# Designing a minibinder against DAD4

The target is DASH complex subunit DAD4 from Kickxellaceae.

Target sequence: MRNPYDEQQTQILARITNNVVKLNETLLELNQKIEDINEMNSDLVAFSNIWNHYQRNANLYLASTNSLEPAKASKQQQQQHQRQQRQR

Starting binder: NNMSLPEAKGEMKGILDRIVTILSPIISDMEEVLSMLDPEEVKDLVQQAKDLRAEVDKADKEEDLNKAAAALTSISAKVQALVPKVVAAVNS

Predicted complex (target, then binder):
Amino acid sequence: MRNPYDEQQTQILARITNNVVKLNETLLELNQKIEDINEMNSDLVAFSNIWNHYQRNANLYLASTNSLEPAKASKQQQQQHQRQQRQR
Amino acid sequence: NNMSLPEAKGEMKGILDRIVTILSPIISDMEEVLSMLDPEEVKDLVQQAKDLRAEVDKADKEEDLNKAAAALTSISAKVQALVPKVVAAVNS
Repeated sequence: MRNPYDEQQTQILARITNNVVKLNETLLELNQKIEDINEMNSDLVAFSNIWNHYQRNANLYLASTNSLEPAKASKQQQQQHQRQQRQR
Repeated sequence: NNMSLPEAKGEMKGILDRIVTILSPIISDMEEVLSMLDPEEVKDLVQQAKDLRAEVDKADKEEDLNKAAAALTSISAKVQALVPKVVAAVNS
């Protein structure tokens, strides 16, 4: 049996989480609008690069947590000595 | 793409209004569980968004809008960084 204050805290935390998920979804839409504004203002090329860096890092993190490592460009096409083991 | 200066101004104010609208109830909820979550960073971002909205409203030159767009970019990046921080704090 949970005490009533723990139930209230759990409900408040769930509401915060739902609103943060909504924020994340809304940011995807807003980032497109920000890119449109930046195309009008060409002096903001640096913004584009910072945003691309952010997206790249998030994708690398997700790939590492899914048991699929990010591709390593160097020497992979040279058919590394461990060719027989690369598909474990 | 071919956004005029008045259109860009309206879009920036709309973006800032949506950010404030979503963050404000999060602050209220964090204050109810203050021992678990600290709303101070979220409050600071809301204030930055409100201040920038006022700057955008006053803008009447391309230079003003370029500065505002850079500041909007910075605010958006900080808000995006809040997402994993709040989720982690809630789950801890």

All structures and binding effects described here come from computation, and none has been measured.

## Helix 1 along the target helix

The first variant, Met30Gly, ranks worse than the starting binder. Met30, in the binder's helix 1, only grazes target Ile16, yet with glycine there the complex cannot be modelled reliably. So small a contact hardly explains this; glycine may instead loosen the helix. The starting design remains the incumbent, the best so far and the basis for the next variant.

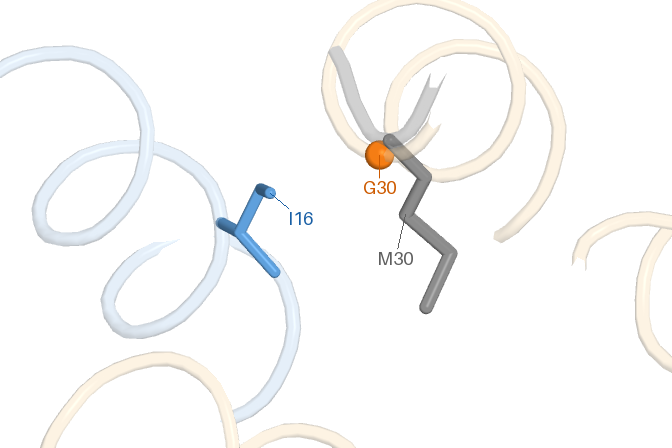
Met30Gly near target Ile16, laid onto the earlier pose, with the old side chain gray, the new one orange and target residues blue. Here and below, any dashes link polar atoms that lie close in one sampled model; the text counts only contacts that most of the models share.

With Ile19Val, Ser24Arg and Val87Thr, computed binding goes up sharply. Ile19 only brushes target Leu30, whereas the smaller Val19 nestles against target Leu23 and Thr26. Position 24 has no lasting contact either way, and Thr87 gives up a faint one with target Val20. The binder repositions, moving its Met12 from target Ile37 to Leu30 and Ile34. A closer hydrophobic fit is plausible, though no single mutation can take the credit. All three are carried forward.

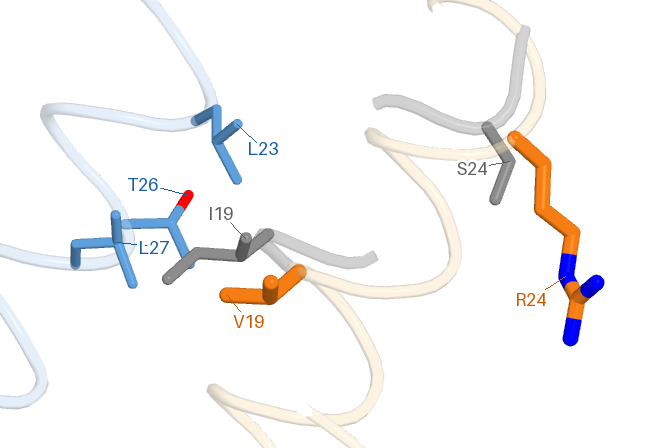
Ile19Val and Ser24Arg, with the old binder laid onto the new pose and target Leu23, Thr26 and Leu27 shown.

Ile15Leu, Arg18Gln and Leu37Ile together are predicted to impair binding severely. In the incumbent, Ile15 lies against target Thr26, Glu29, Leu30 and Lys33, Arg18 forms a salt bridge with target Glu29, and Leu37 covers target Leu13 and Ile16. The variant has no dependable placement. Glutamine cannot supply the positive charge, and exchanging leucine and isoleucine moves a branch point, which may spoil a snug fit.

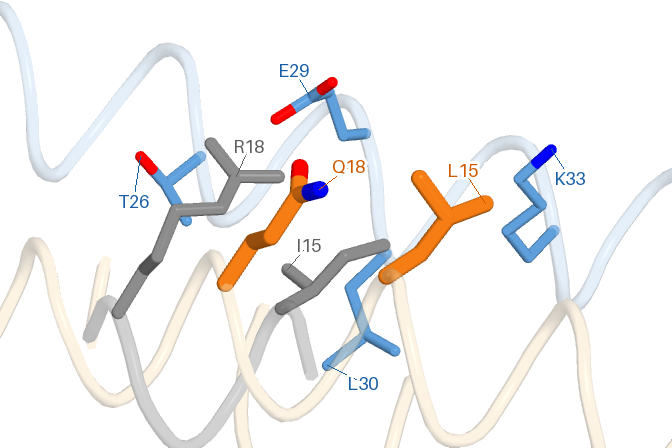
Ile15Leu and Arg18Gln on the earlier pose, beside target Thr26, Glu29, Leu30 and Lys33.

A variant carrying Ala8Gly, Ile22Val, Val33Tyr and Gln80Met ranks far worse. Beforehand, Ala8 touches target Ile37, Ile22 sits among target Asn19, Lys22 and Leu23, and Val33 meets target Ile12, while Gln80 has no regular partner. The new complex is too uncertain to interpret. Trimming two contacting side chains while enlarging another could disturb the whole face of helix 1.

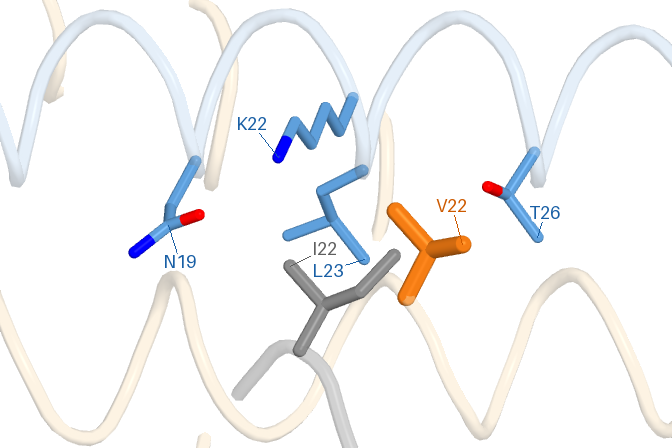
Ile22Val on the earlier pose, with target Asn19, Lys22, Leu23 and Thr26.

## Helix 3 and the patches at target Leu13 and Leu30

Ala68Val, Gln80Tyr, Ala89Pro and Val90Tyr, all in helix 3, bring a large decrease in predicted affinity. Val68 loses alanine's light touch on target Ile34, Tyr80 finds target Tyr54, and Tyr90 leaves target Leu13 and Thr17 for Thr10. Pro89 keeps alanine's contact with target Leu13, but proline lacks the backbone hydrogen that a helix needs. The binder also moves, pulling its Leu72 off target Leu27 and Asn31, so the new aromatic contacts may come at the cost of existing ones.

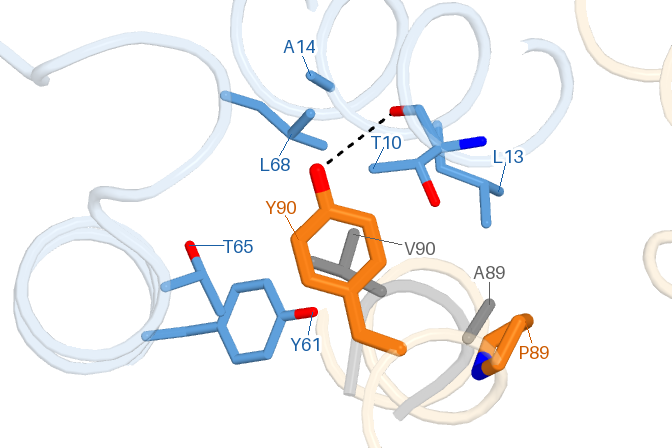
Val90Tyr and Ala89Pro, with the old binder laid onto the new pose, near target Thr10, Leu13 and Ala14.

Met12Trp, Leu23Ala and Glu62Phe leave computed binding essentially unchanged. Trp12 meets target Leu30 and Ile34 just as methionine does, and Phe62, in a loop, keeps the contact with target Ile37. Ala23 no longer reaches target Leu23, but the binder's Leu45 does in the altered arrangement. Gains and losses may cancel, and the incumbent stays.

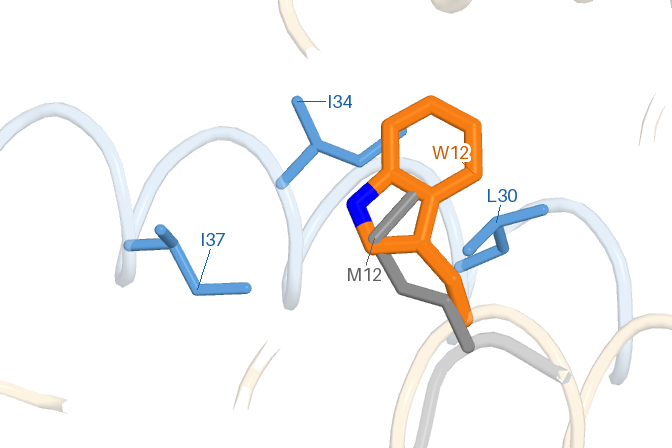
Met12Trp, with the old binder laid onto the new pose, beside target Leu30, Ile34 and Ile37.

Predicted affinity increases with Leu52Phe, Pro84Val, Val86Met and Ala89Leu. Phe52, in helix 2, turns a marginal contact with target Leu30 into a firm one. Met86 keeps valine's contacts with target Ile16 and Thr17 and extends to Leu13, which position 89 now leaves. Position 84 has no consistent contact, though removing its proline may steady helix 3, and nearby Leu82 and Val83 both gain target Val20. Fuller hydrophobic coverage could explain the gain, and all four mutations join the incumbent.

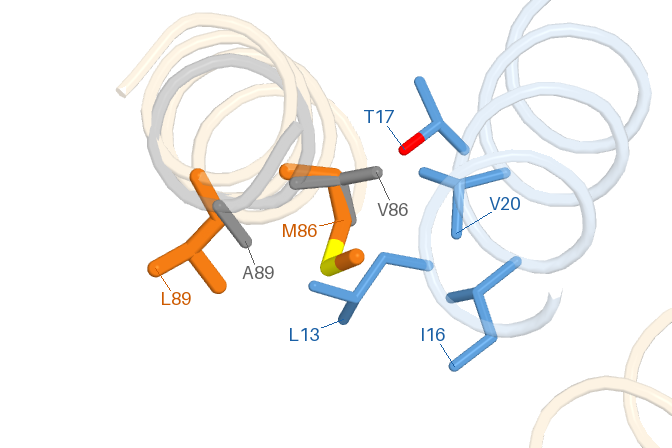
Val86Met and Ala89Leu, with the old binder laid onto the new pose, near target Leu13, Ile16, Thr17 and Val20.

## The stretch from target Arg15 to Glu29

Combining Ile15Met, Asp29Gly, Glu32Ile and Thr87Glu sends computed binding steeply down. In the incumbent, Asp29 pairs with target Arg15 and rests against target Ile12 and Ile16. Ile15 meets target Glu29 and Leu30, Glu32 meets target Ile12, and Thr87 skims target Thr17. No trustworthy arrangement emerges for the variant. Glycine erases a salt bridge and favors a looser helix, but any of the four mutations could contribute.

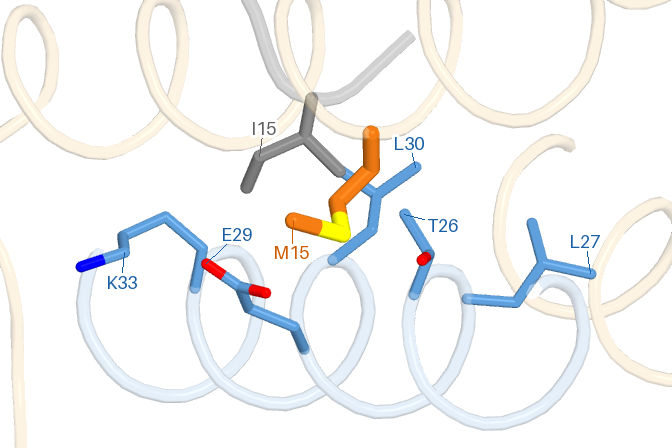
Ile15Met on the earlier pose, among target Thr26, Leu27, Glu29, Leu30 and Lys33.

Val19Ile, Leu23Ser and Asp29Asn also rank far worse. Ile19 keeps valine's contacts with target Leu23 and Thr26 and adds Leu27, while the small, polar Ser23 hardly reaches target Leu23. Asn29 still rests against target Ile12 and Ile16, but without a charge it loses the salt bridge to Arg15. That loss and the thinner hydrophobic cover are both likely costs.

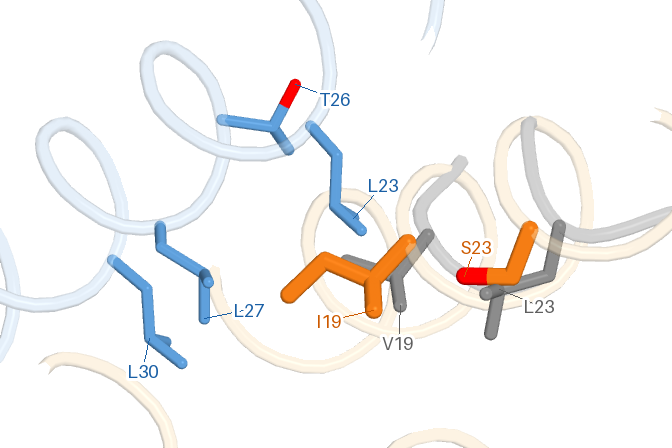
Val19Ile and Leu23Ser beside target Leu23, Thr26, Leu27 and Leu30.

Val19Ser, Ile22Tyr and Gln80His are predicted to impair binding. Ser19 trades valine's packing against target Leu23 and Thr26 for a hydrogen bond to Thr26. Tyr22 keeps target Lys22 and Leu23 but exchanges Asn19 for Thr26, and His80 drops a weak contact with target Asn24. A hydrogen bond that water could equally supply may be poor payment for lost nonpolar contact.

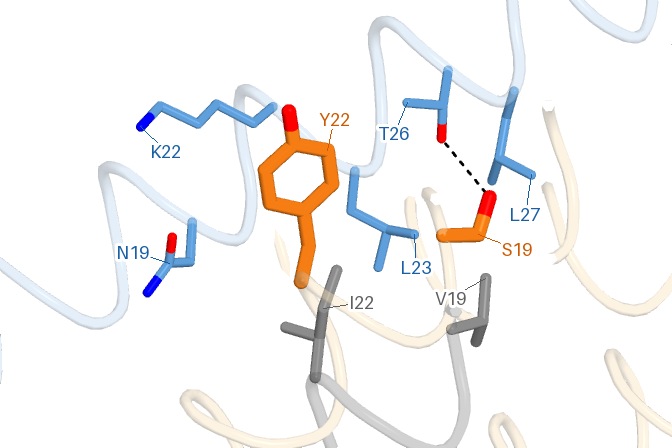
Ile22Tyr and Val19Ser with target Asn19, Lys22, Leu23, Thr26 and Leu27.

With Arg18Trp, Ile22Leu, Asn66Ser and Val79Pro, predicted affinity decreases greatly. Trp18 forfeits the salt bridge to target Glu29 and merely brushes Thr26. Leu22 keeps target Leu23 but swaps Asn19 and Lys22 for Thr26. Ser66 loses a hydrogen bond to target Asn38, and Pro79 abandons target Leu23, Asn24 and Leu27, probably distorting helix 3. With both helices affected and the binder displaced, the cause cannot be narrowed down.

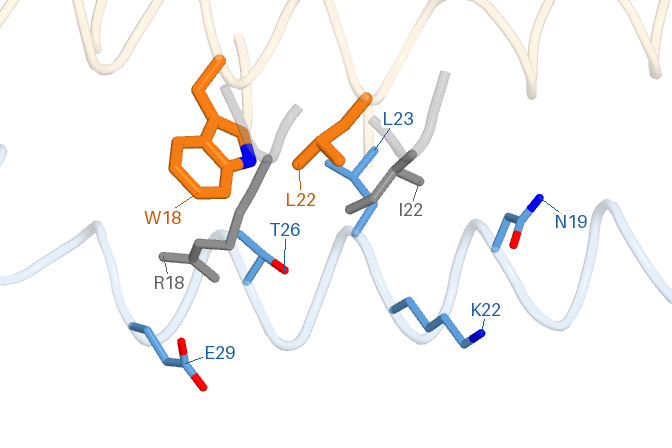
Ile22Leu and Arg18Trp near target Asn19, Lys22, Leu23, Thr26 and Glu29.

The variant with Asn1Arg, Ile22Glu, Leu82Trp and Met86His ranks far below the incumbent. Asn1 only skirts target Asp36, Glu39 and Met40, but the others cover nonpolar surface: Ile22 at target Leu23, Leu82 at target Val20, and Met86 at target Leu13 and Ile16. The variant cannot be placed with confidence. Burying glutamate or histidine there is probably costly, and tryptophan may be too large.

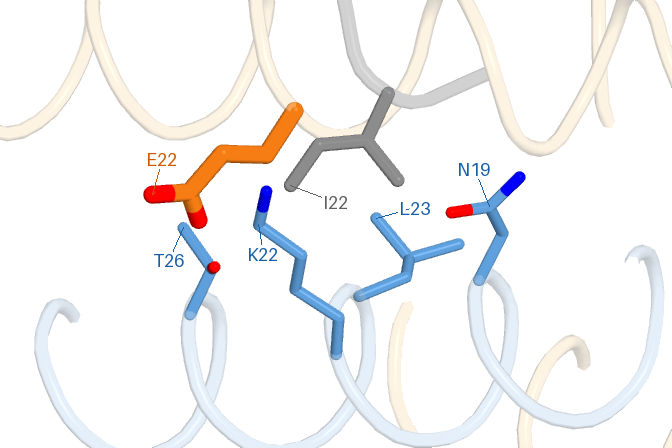
Ile22Glu on the earlier pose, with target Asn19, Lys22, Leu23 and Thr26.

## Around target Lys33 and Ile34

Leu72Met alone makes no appreciable difference to computed binding. Both side chains, in helix 3, contact target Leu27, Leu30, Asn31 and Ile34. Methionine is similarly sized, nonpolar and flexible, so it seems to fill the same space equally well. The incumbent keeps leucine.

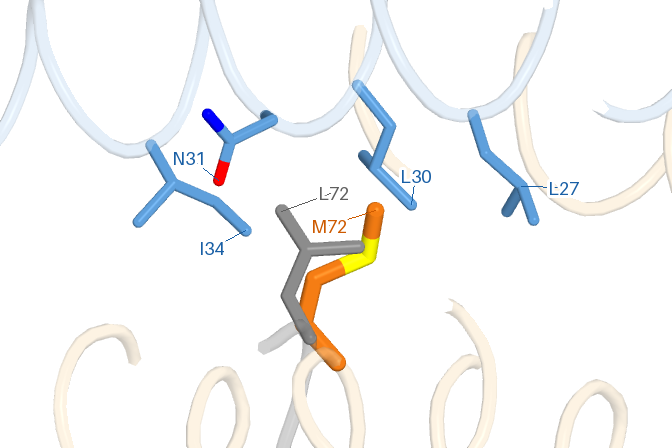
Leu72Met against target Leu27, Leu30, Asn31 and Ile34.

Met3Lys is predicted to improve binding. Met3, in the binder's N-terminal loop, rests on target Met40, whereas Lys3 lies near target Lys33, a pairing of like charges that cannot itself explain a gain. The binder resettles, however: its Leu5 and Ala8 take over target Met40 and its Met12 gains target Lys33, while its Val19 leaves target Leu23. The benefit may therefore be indirect. Lys3 is carried forward.

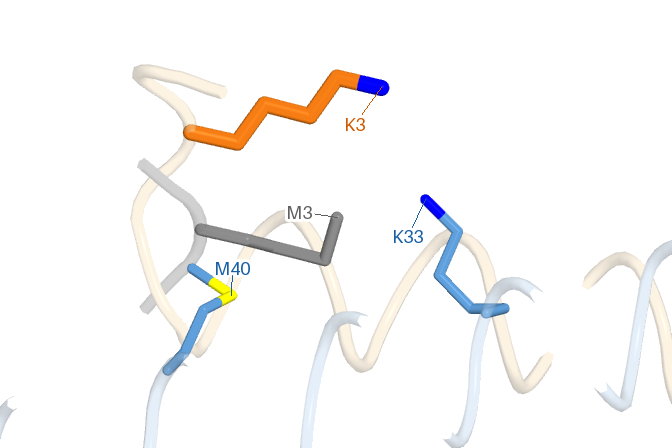
Met3Lys with target Lys33 and Met40.

## The flanks of target Leu23 and Leu30

Computed binding goes down heavily with Leu16Tyr, Leu23Ile, Met30Leu and Thr73Leu. Tyr16 loses leucine's contact with target Leu30, and Ile23 holds target Leu23 only weakly. Leu30 of the binder grazes target Ile16 as methionine does, while Leu73 gives up faint contacts with target Leu27 and Leu30. The binder's Met12, Ser76 and Gln80 also lose contacts with target Leu30 or Leu23, suggesting that shape matters here as well as hydrophobicity.

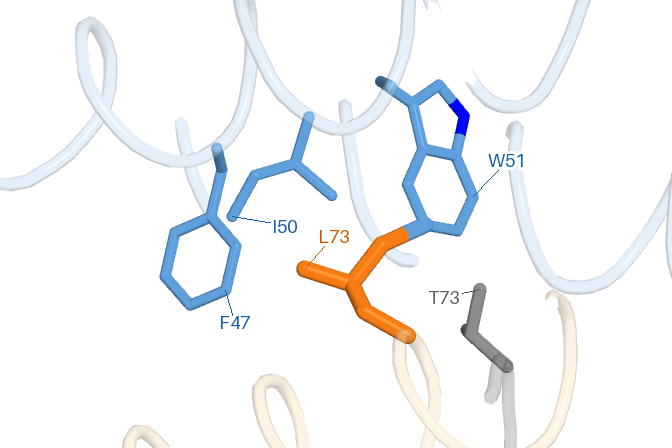
Thr73Leu, with the old binder laid onto the new pose and target Phe47, Ile50 and Trp51 shown.

Ile15Met, Leu16Tyr, Asp29Ala and Val33Tyr rank much worse as a set. Met15 and Tyr16 preserve the earlier contacts around target Leu30. Ala29 keeps target Ile16 but loses Ile12 and the salt bridge to Arg15, and Tyr33 moves from target Ile12 to Gln9 and Leu13. The binder's Glu32 picks up target Arg15, so a missing charge pair is unlikely to be the whole story. Lost packing at target Ile12 and Met40 may also matter.

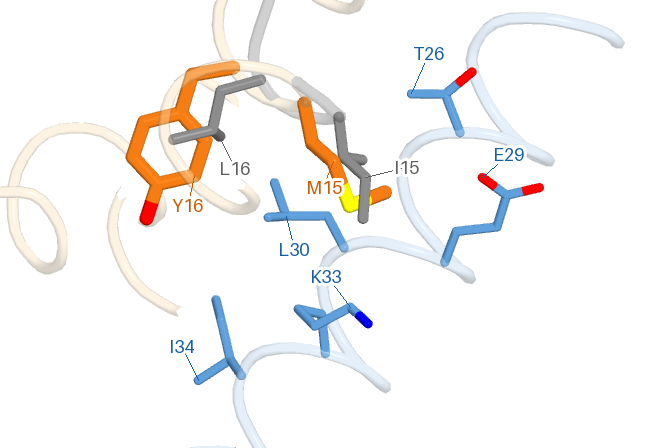
Ile15Met and Leu16Tyr near target Thr26, Glu29, Leu30, Lys33 and Ile34.

Predicted affinity decreases with Leu16Trp, Arg18Glu, Gln80Asn and Met86Val. Glu18 touches target Thr26 but replaces the salt bridge to Glu29 with a likely repulsion. Trp16 has only slight contact with target Leu30, and Val86 loses light contacts with target Leu13 and Ile16. The shorter Asn80 loosens glutamine's packing against target Val20 and Leu23 and loses its hydrogen bond to Asn24.

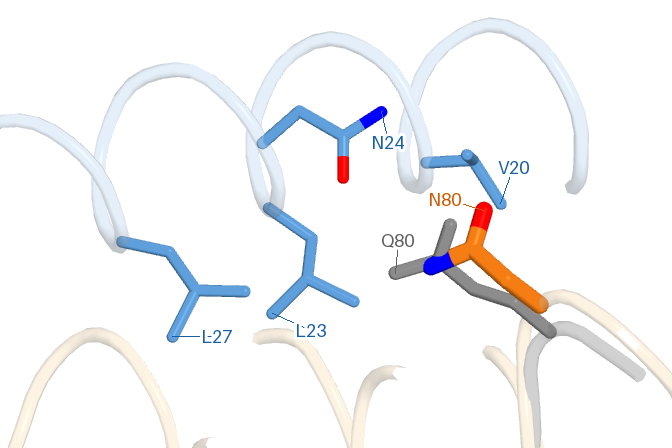
Gln80Asn beside target Val20, Leu23, Asn24 and Leu27.

Gln80Tyr on its own ranks level with the incumbent and is not kept. Tyr80 retains target Val20 but loses Leu23 and the hydrogen bond to Asn24. That bond therefore appears dispensable, at least when a large ring takes glutamine's place. The result also suggests that Tyr80 was not the main problem in the earlier helix 3 variant, although the background differs.

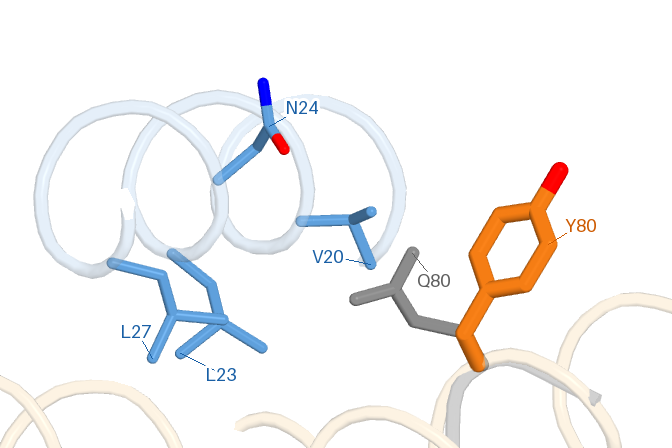
Gln80Tyr beside target Val20, Leu23, Asn24 and Leu27.

Glu11Met likewise has little effect on predicted affinity. Glu11, in helix 1, forms a salt bridge with target Lys33, whereas Met11 lies against that lysine, and the binder's Lys3 is no longer close to it. Nonpolar contact and relief of repulsion may offset the lost charge pair. The incumbent keeps glutamate.

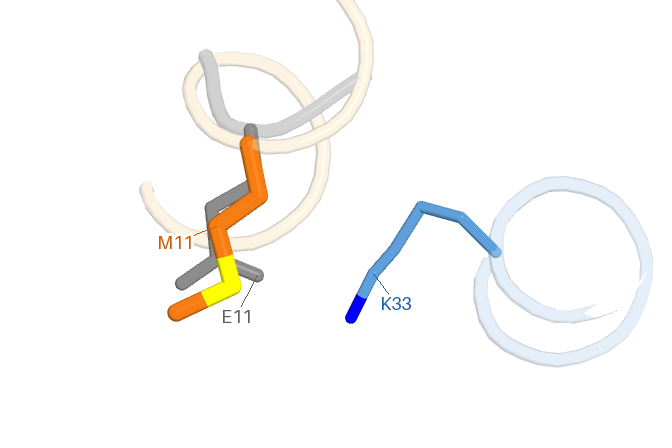
Glu11Met next to target Lys33.

The best design overall carries Met3Lys, Ile19Val, Ser24Arg, Leu52Phe, Pro84Val, Val86Met, Val87Thr and Ala89Leu. It ranks far better than the start, and its interface is predicted with confidence.

Final binder: NNKSLPEAKGEMKGILDRVVTILRPIISDMEEVLSMLDPEEVKDLVQQAKDFRAEVDKADKEEDLNKAAAALTSISAKVQALVVKMTALVNS

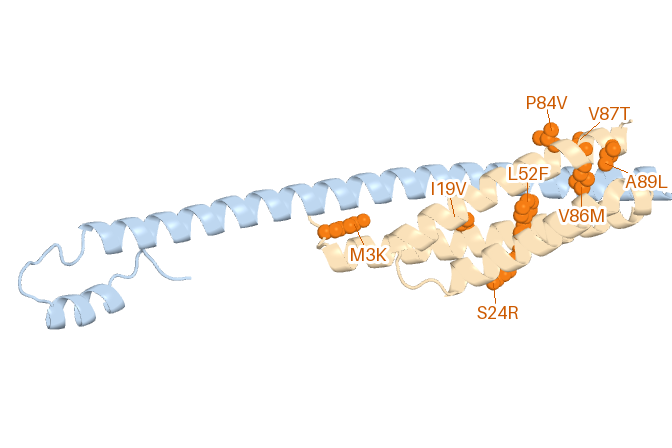
The final complex, with the target pale blue, the binder pale orange and side chains that differ from the start as orange spheres.

## What DAD4 wants from a binder

The predictions favor continuous nonpolar cover along the target helix from Ile12 to Met40. Binder helix 1 supplies most of it: Leu5 and Ala8 at target Met40; Met12, Ile15 and Leu16 around target Leu30; Val19 at target Thr26; Ile22, Leu23 and Ile26 around target Leu23; and Val33 at target Ile12. Helix 3 adds Ala69, Ser76, Gln80, Val83 and Val90 alongside. Medium aliphatic side chains seem to suit the centre, since every variant altering binder position 15, 16 or 22 ranks worse, though always with other mutations present.

With the same caveat, the predictions favor binder Arg18 opposite target Glu29 and binder Asp29 opposite target Arg15. Single mutations show more freedom at binder positions 11 and 72, which accept methionine, and 80, which accepts tyrosine. They also favor lysine over methionine at position 3.

The computed results argue against glycine or proline within the binder's helices, polar or charged side chains facing target Leu23, and removing or reversing the charges at binder positions 18 and 29.